# Reshaping a nanobody against phosphoglycolate phosphatase

The starting design is a nanobody that rests its three CDR loops against a mostly helical patch of phosphoglycolate phosphatase from Pseudomonadota. All structures here, and the effects of all swaps, are computed rather than measured.

Target: MLNIAEYKTIVFDCDGVVLDSNVVKTEAYFRTAKRLGVTDAQAQALVDYHVRLGGISRYHKFDWYLREVLKQPVTKEAIQVWLDTFAGELEEGLMACAMADGLEALKAKTPDAPWMILSGGDQQEIRDLFHKRTLPSGEVLANLFAGGLFGSPDNKDEVLAREKASGHLRLPALFLGDSKYDHEAATNAGLDFVFLSDWTEVADWKAYCEENNIQVLPAIASLLNVK

Starting nanobody: QVQLVESGGGLVQPRGSLRLSCAASGFTISSSVMSWYRQAPGKEREMVSTIIVLNGNTNYSDSVKGRFTISRDNAKNTVYLHMNSLKPEDTAVYYCNAIRGGKKPWGQGTQVTVSS

Here is the predicted structure of the unmutated complex.
Amino acid sequence: MLNIAEYKTIVFDCDGVVLDSNVVKTEAYFRTAKRLGVTDAQAQALVDYHVRLGGISRYHKFDWYLREVLKQPVTKEAIQVWLDTFAGELEEGLMACAMADGLEALKAKTPDAPWMILSGGDQQEIRDLFHKRTLPSGEVLANLFAGGLFGSPDNKDEVLAREKASGHLRLPALFLGDSKYDHEAATNAGLDFVFLSDWTEVADWKAYCEENNIQVLPAIASLLNVK
Amino acid sequence: QVQLVESGGGLVQPRGSLRLSCAASGFTISSSVMSWYRQAPGKEREMVSTIIVLNGNTNYSDSVKGRFTISRDNAKNTVYLHMNSLKPEDTAVYYCNAIRGGKKPWGQGTQVTVSS
Repeated sequence: MLNIAEYKTIVFDCDGVVLDSNVVKTEAYFRTAKRLGVTDAQAQALVDYHVRLGGISRYHKFDWYLREVLKQPVTKEAIQVWLDTFAGELEEGLMACAMADGLEALKAKTPDAPWMILSGGDQQEIRDLFHKRTLPSGEVLANLFAGGLFGSPDNKDEVLAREKASGHLRLPALFLGDSKYDHEAATNAGLDFVFLSDWTEVADWKAYCEENNIQVLPAIASLLNVK
Repeated sequence: QVQLVESGGGLVQPRGSLRLSCAASGFTISSSVMSWYRQAPGKEREMVSTIIVLNGNTNYSDSVKGRFTISRDNAKNTVYLHMNSLKPEDTAVYYCNAIRGGKKPWGQGTQVTVSS
């Protein structure tokens, strides 16, 4: 049923799809909180919120954390301290984490389809990271994504609607994701969707995908075996 | 060009004191989170102390609480680590680190050796 060569645009989530970075972010949330002087229990509360609210930006999570857990004033300056510290804690892990196998081979099978990244993560951070990370060939990772690298503060629905309206995203299009929000955003925008299961943090993904008739593959490399 | 330069390391006797300095250039520390880390031979780098420069809030690892004090001098663009009651297990290379704008620059480190 899936024919990867028929799509005119392919959209990728980053965390859990292109990069094995979900754990990197979980660990960075914990280290950030500890560095800024909270208890282990308070640091775990931030991690738990992050895991529960996949796809929600770090800006919202820190706003909530300061207001509801730490009971501190929520000012732009206070949030900025947390944002900066978190970005710093992420840097080494994002550079070191595993990259999905088969990206270059898949690109060769989709020569006429621009690829896009659509992430809940920080847009500038993703752009910087993709210009630093290299593929097995030595090419810069960003070179695979001629359709653009998008992230917060824009949400996924806004980006999909905008890029469709401009003609940069052309149907039929495929969204490769690892979350319920990815599926919802793809559905709302009229994209086909494949759930990638190897790196997902969605505990009930099997039931969710079965209930919604979602095609599941383990990873990006699995698309190389699809006709 | 962002740079952190540590100084003040050296050889000291047990129960002695030492003051480390971390001079920053290429940015002002006033909006940064500044930290001291240390790495002993064969061990992972560990956090020693952190200061949120904007408000002066400090944090210390359990192994140094009550013995070490982190401070800043915004006019000199410098962070200090005053180390008291030094023990042989404090022997390490001490690194300064800054967080500013999502960047995490490191200094080159200064050796502290506490003789046994």

Numbering runs sequentially along each chain and follows no antibody scheme. The nanobody's Ser35 and Asn97 hydrogen-bond to target Arg35, and its Ile99 lies against the same arginine. Binder Val33 and Ile52 cover target Leu36, while binder Lys104 forms a salt bridge with target Glu89.

Every swap is made in the nanobody. Each mutant is compared with the parent sequence, meaning the best design so far.

## Val33 to Leu and Leu54 to Gly

Val33 in CDR1 rests on target Leu36, and Leu54 in CDR2 grazes target Glu77. The mutant scores far below the parent sequence and cannot be placed reliably on the target. Leucine's shape may fit poorly at 33, or glycine may loosen CDR2.

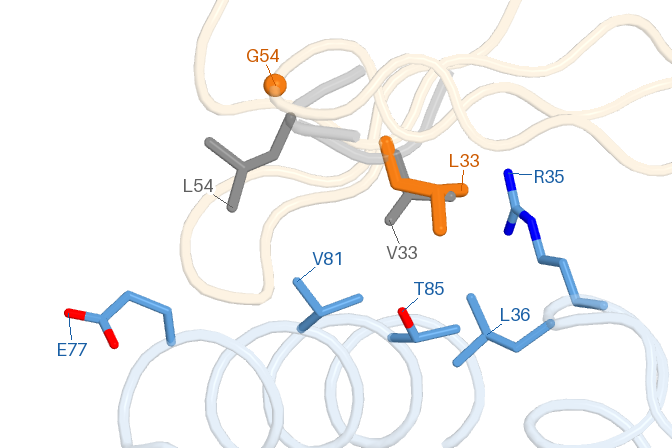
Val33 to Leu and Leu54 to Gly, with old side chains in gray, new ones in orange, and target residues including Leu36 and Glu77 in blue. The close-ups each come from a single predicted structure, whose polar contacts are dashed; the description keeps to bonds found in a majority of the models.

## Val33 to Ile and Asn59 to Phe

Val33 contacts target Leu36, while Asn59 in CDR2 lies against target Gly37. This pair comes out ahead in the prediction, and both swaps are carried forward.

Ile33 now meets target Thr85, and Phe59 covers target Leu36. The binder's framework residues Tyr37 and Met47 also engage target Arg35, although Ile99 loses contact with target Asp84. An aromatic ring against leucine is a plausible source of the gain, but either swap could contribute.

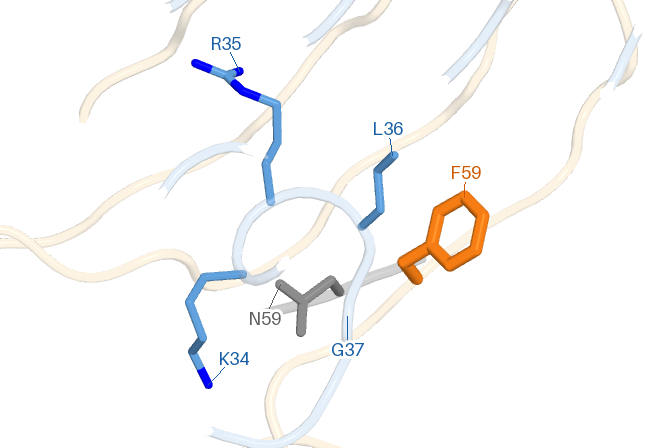
Asn59 to Phe beside target Arg35, Leu36 and Gly37.

## Phe59 to Leu and Gly102 to Leu

Phe59 sits on target Leu36, and Gly102 in CDR3 skims target Ala87, Gly88 and Glu91. Together these swaps are expected to hurt badly. No dependable binding arrangement emerges, perhaps because leucine cannot replace the ring's broad surface, or because position 102 has little room.

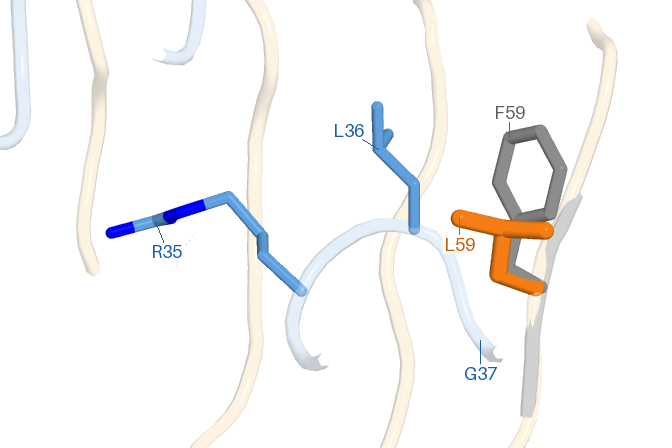
Phe59 to Leu, overlaid on the parent's pose near target Leu36 and Gly37.

## Gly102 to Ile and Lys103 to Tyr

Gly102 lightly touches the target around Gly88, and its neighbor Lys103 sits near the like charge of target Lys132. In silico, the mutant underperforms by a wide margin, and its placement is uncertain. Any relief of charge repulsion may be outweighed by crowding CDR3 with bulky side chains.

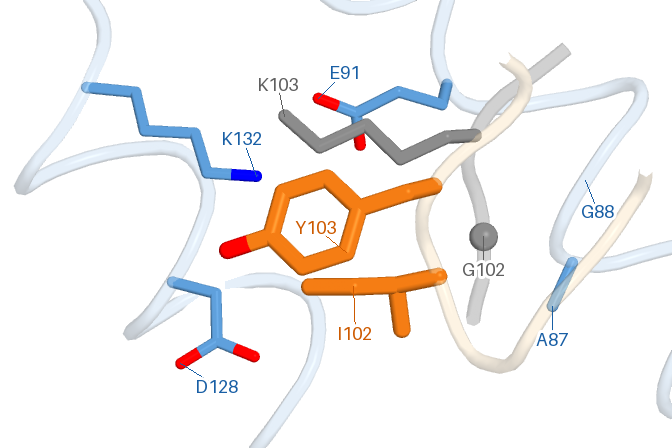
Gly102 to Ile and Lys103 to Tyr, with target Gly88, Glu91 and Lys132.

## Ile33 to Arg

Ile33 leans on target Thr85. With arginine there, the design falls far behind in the prediction and has no clear place on the target. A long, positive side chain is probably hard to accommodate so near target Arg35.

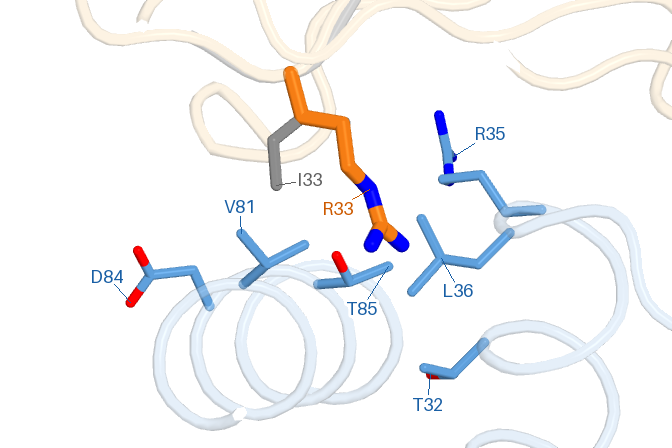
Ile33 to Arg, set on the parent's pose among target Arg35, Val81 and Thr85.

## Ile33 to Val and Ile99 to Tyr

Both isoleucines touch target Thr85, and Ile99 in CDR3 also reaches target Arg35 and Gly88. The result scores far below the parent sequence, without a trustworthy model of the complex. Tyrosine may be too large for this space, though trimming residue 33 could also matter.

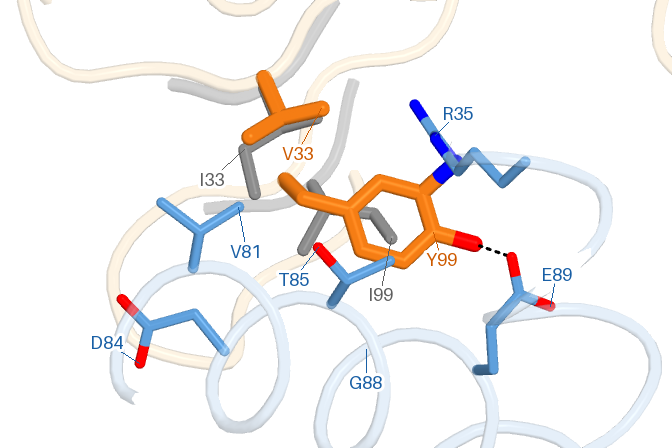
Ile99 to Tyr and Ile33 to Val near target Arg35, Thr85 and Gly88.

## Ile52 to Ala and Leu54 to Ser

In CDR2, Ile52 contacts target Val81, while Leu54 has no consistent partner. The mutant outperforms the parent sequence in silico and replaces it.

Ala52 still touches target Val81, and Phe59 now reaches that valine too. Ile33 eases off target Thr85, and Lys103 is no longer close to target Lys132. The smaller residue at 52 may let the ring settle in, while serine may suit an exposed position. Their effects cannot be separated here.

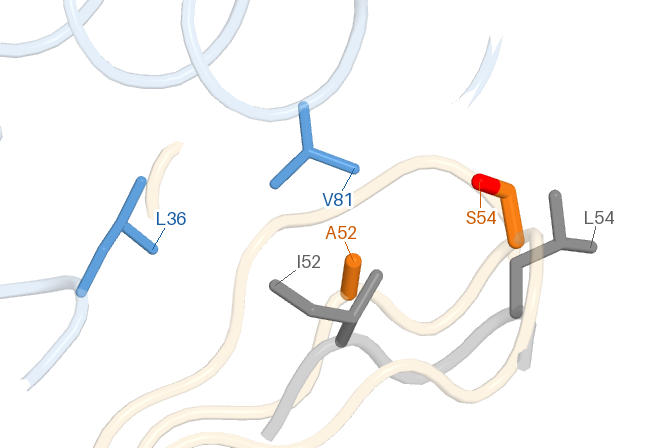
Ile52 to Ala and Leu54 to Ser, with target Leu36 and Val81.

## Ile33 to Val and Ile99 to Leu

Ile33 now only brushes target Arg35, Val81 and Thr85, whereas Ile99 sits against target Arg35, Thr85 and Gly88. The mutant comes out behind in the prediction.

Leu99 keeps those contacts and adds target Glu89, Gly102 gains a backbone hydrogen bond to target Glu91, and Lys104 is no longer near target Arg35. These apparently favorable changes do not explain the loss.

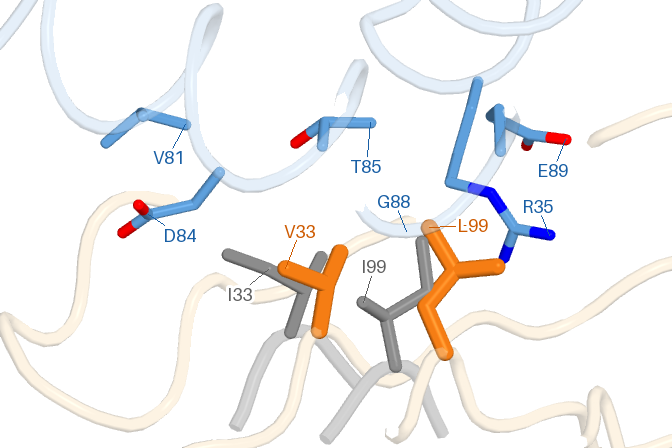
Ile99 to Leu and Ile33 to Val facing target Arg35, Thr85 and Glu89.

## Phe59 to Met and Lys104 to His

Phe59 spans target Leu36 and Val81. Lys104 in CDR3 pairs with target Glu89, close to target Arg31 and Arg35. The swaps are expected to hurt severely, leaving no reliable docked position. Methionine lacks the flat ring, and mostly neutral histidine is a poor salt-bridge partner, so either could be responsible.

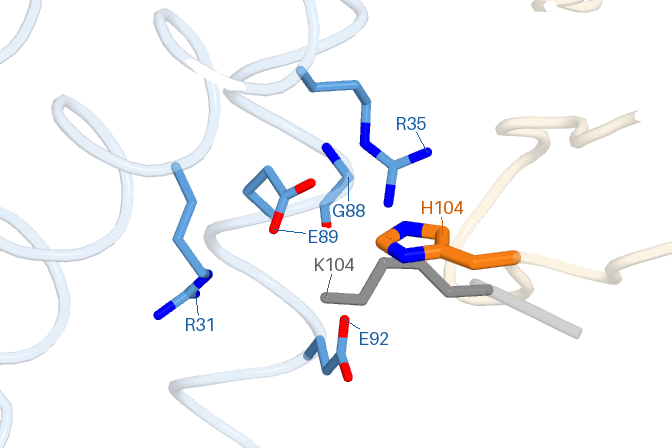
Lys104 to His among target Arg31, Arg35 and Glu89.

## Ser35 to Asn and Ala52 to Ser

Ser35 in CDR1 hydrogen-bonds to target Arg35, and Ala52 meets target Val81. This mutant scores far below its parent, and its contacts are unresolved. Asparagine may be too long to preserve the hydrogen bond, or a hydroxyl may sit poorly against valine.

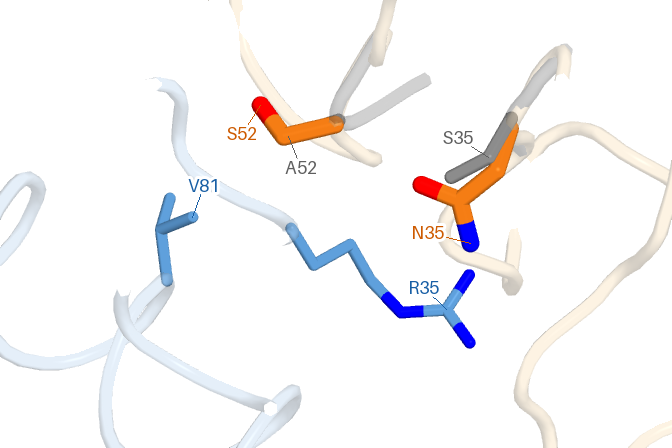
Ala52 to Ser and Ser35 to Asn, overlaid on the parent's pose with target Arg35 and Val81.

## Phe59 to Leu and Gly102 to Met

Phe59 covers target Leu36 and Val81, while Gly102 just reaches target Glu91. The prediction puts this pair far behind, with no convincing fit. As with the earlier pair at these positions, losing the ring cannot be distinguished from losing the glycine.

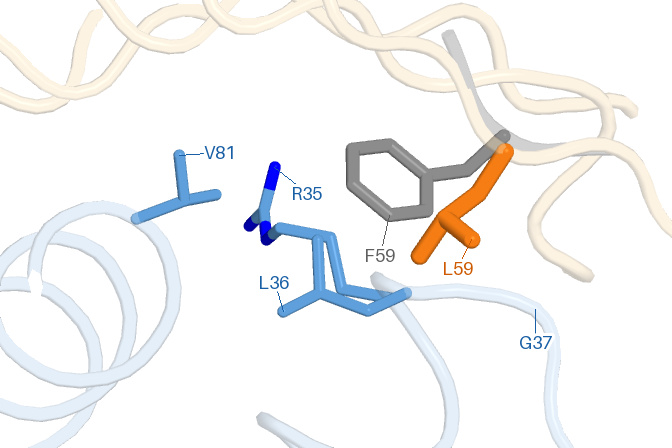
Phe59 to Leu, set on the parent's pose beside target Leu36 and Val81.

## Asn57 to Ile

Asn57 in CDR2 makes only glancing contact with target Val81. The mutant scores far above the parent sequence, and Ile57 is carried forward.

The new side chain rests against target Glu77. Glutamate has a nonpolar stretch below its charged tip, so isoleucine may be extending the hydrophobic contact along this helix.

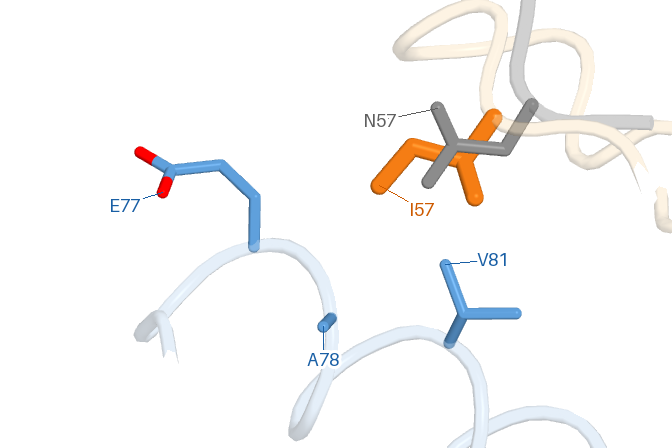
Asn57 to Ile next to target Glu77, Ala78 and Val81.

## Ser35 to Tyr and Phe59 to Ser

Ser35 bonds to target Arg35, and Phe59 bridges target Leu36 and Val81. This combination underperforms heavily in silico and yields no credible pose. Tyrosine probably crowds the arginine, while serine would leave the hydrophobic patch uncovered.

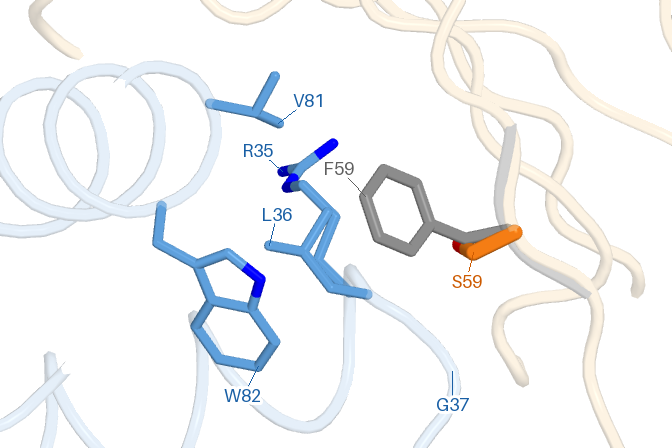
Phe59 to Ser, overlaid on the parent's pose near target Leu36, Val81 and Trp82.

## Ile33 to Thr

Ile33 is in light contact with target Arg35, Val81 and Thr85. Threonine is expected to hurt greatly.

Thr33 grazes only target Arg35, while Ile57 loses its contact with target Glu77 and Ile99 its contact with target Thr85. This suggests that isoleucine's nonpolar bulk supports the surrounding interface despite touching little itself.

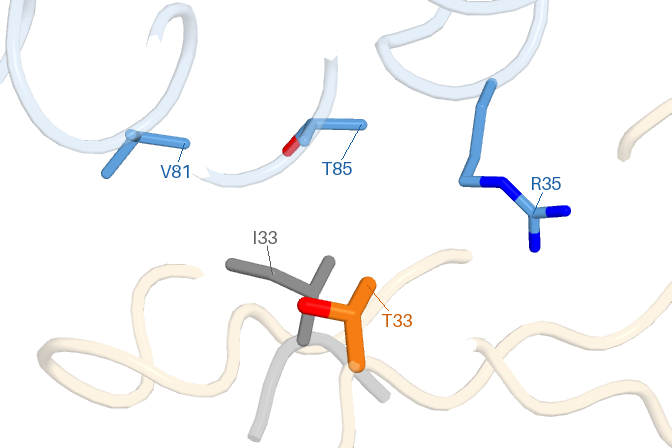
Ile33 to Thr with target Arg35, Val81 and Thr85.

## Asn97 to His and Gly101 to His

In CDR3, Asn97 hydrogen-bonds to target Arg35, and Gly101 skims target Glu91. The mutant scores below the parent sequence.

The histidines keep both contacts, but Ile99 comes away from target Thr85. One or both of the larger side chains may shift the loop.

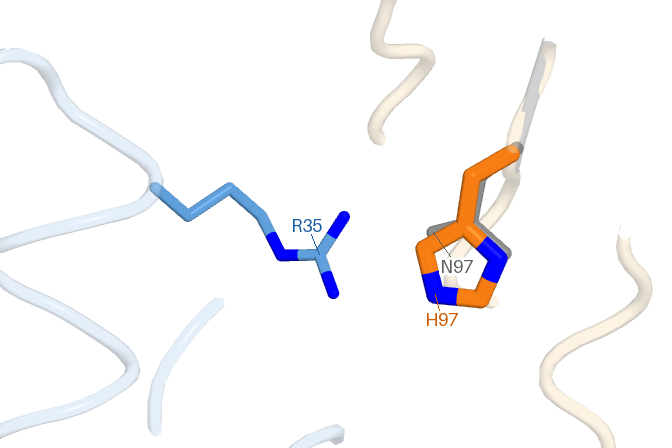
Asn97 to His beside target Arg35.

## Phe59 to Asp

The ring of Phe59 lies across target Leu36 and Val81. Aspartate comes out far behind in the prediction, with no well-defined position for the nanobody. A short, charged side chain likely gives up hydrophobic contact and is costly to bury.

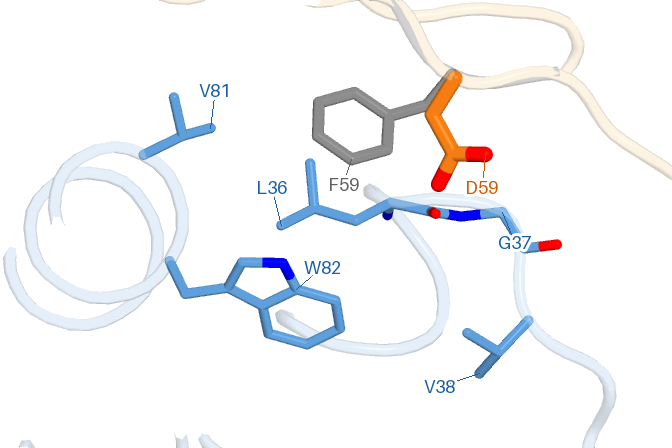
Phe59 to Asp, set on the parent's pose among target Leu36, Val81 and Trp82.

## The resulting design and what the target wants

The best design comes from the Asn57 to Ile mutant, which also carries Val33 to Ile, Ile52 to Ala, Leu54 to Ser and Asn59 to Phe. It scores far above the starting nanobody, and its interface is predicted with confidence.

Final nanobody: QVQLVESGGGLVQPRGSLRLSCAASGFTISSSIMSWYRQAPGKEREMVSTIAVSNGITFYSDSVKGRFTISRDNAKNTVYLHMNSLKPEDTAVYYCNAIRGGKKPWGQGTQVTVSS

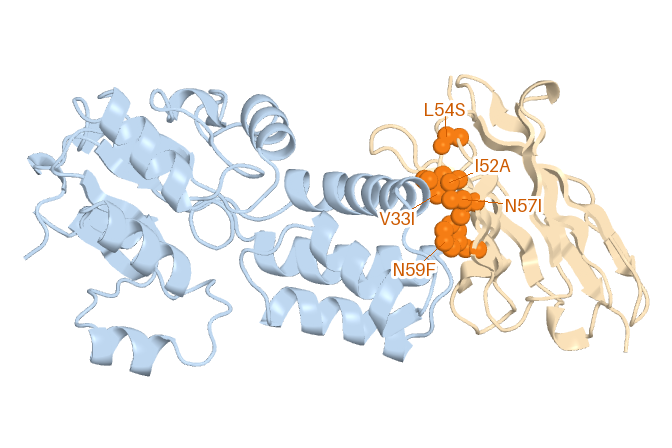
The whole final complex, with the target in pale blue, the nanobody in pale orange and the changed side chains as orange spheres.

The predictions favor a binder that surrounds target Arg35. Small polar side chains, Ser35 and Asn97, supply hydrogen bonds, Thr50 bonds to the arginine's backbone, and Tyr37, Met47 and Ile99 enclose it.

They also favor hydrophobic cover from CDR2: aromatic Phe59 over target Leu36 and Val81, small Ala52 against that valine, and Ile57 on target Glu77, whose backbone bonds to binder Asn55. Isoleucine is the preferred residue among those tried at binder positions 33 and 99, and Lys104 supplies a positive charge for target Glu89.

Single swaps argue against arginine or threonine at binder position 33 and aspartate at 59. Paired swaps suggest, less certainly, avoiding larger residues at 35, 97, 99, 101 and 102, other nonaromatic residues at 59, and loss of the charge at 104.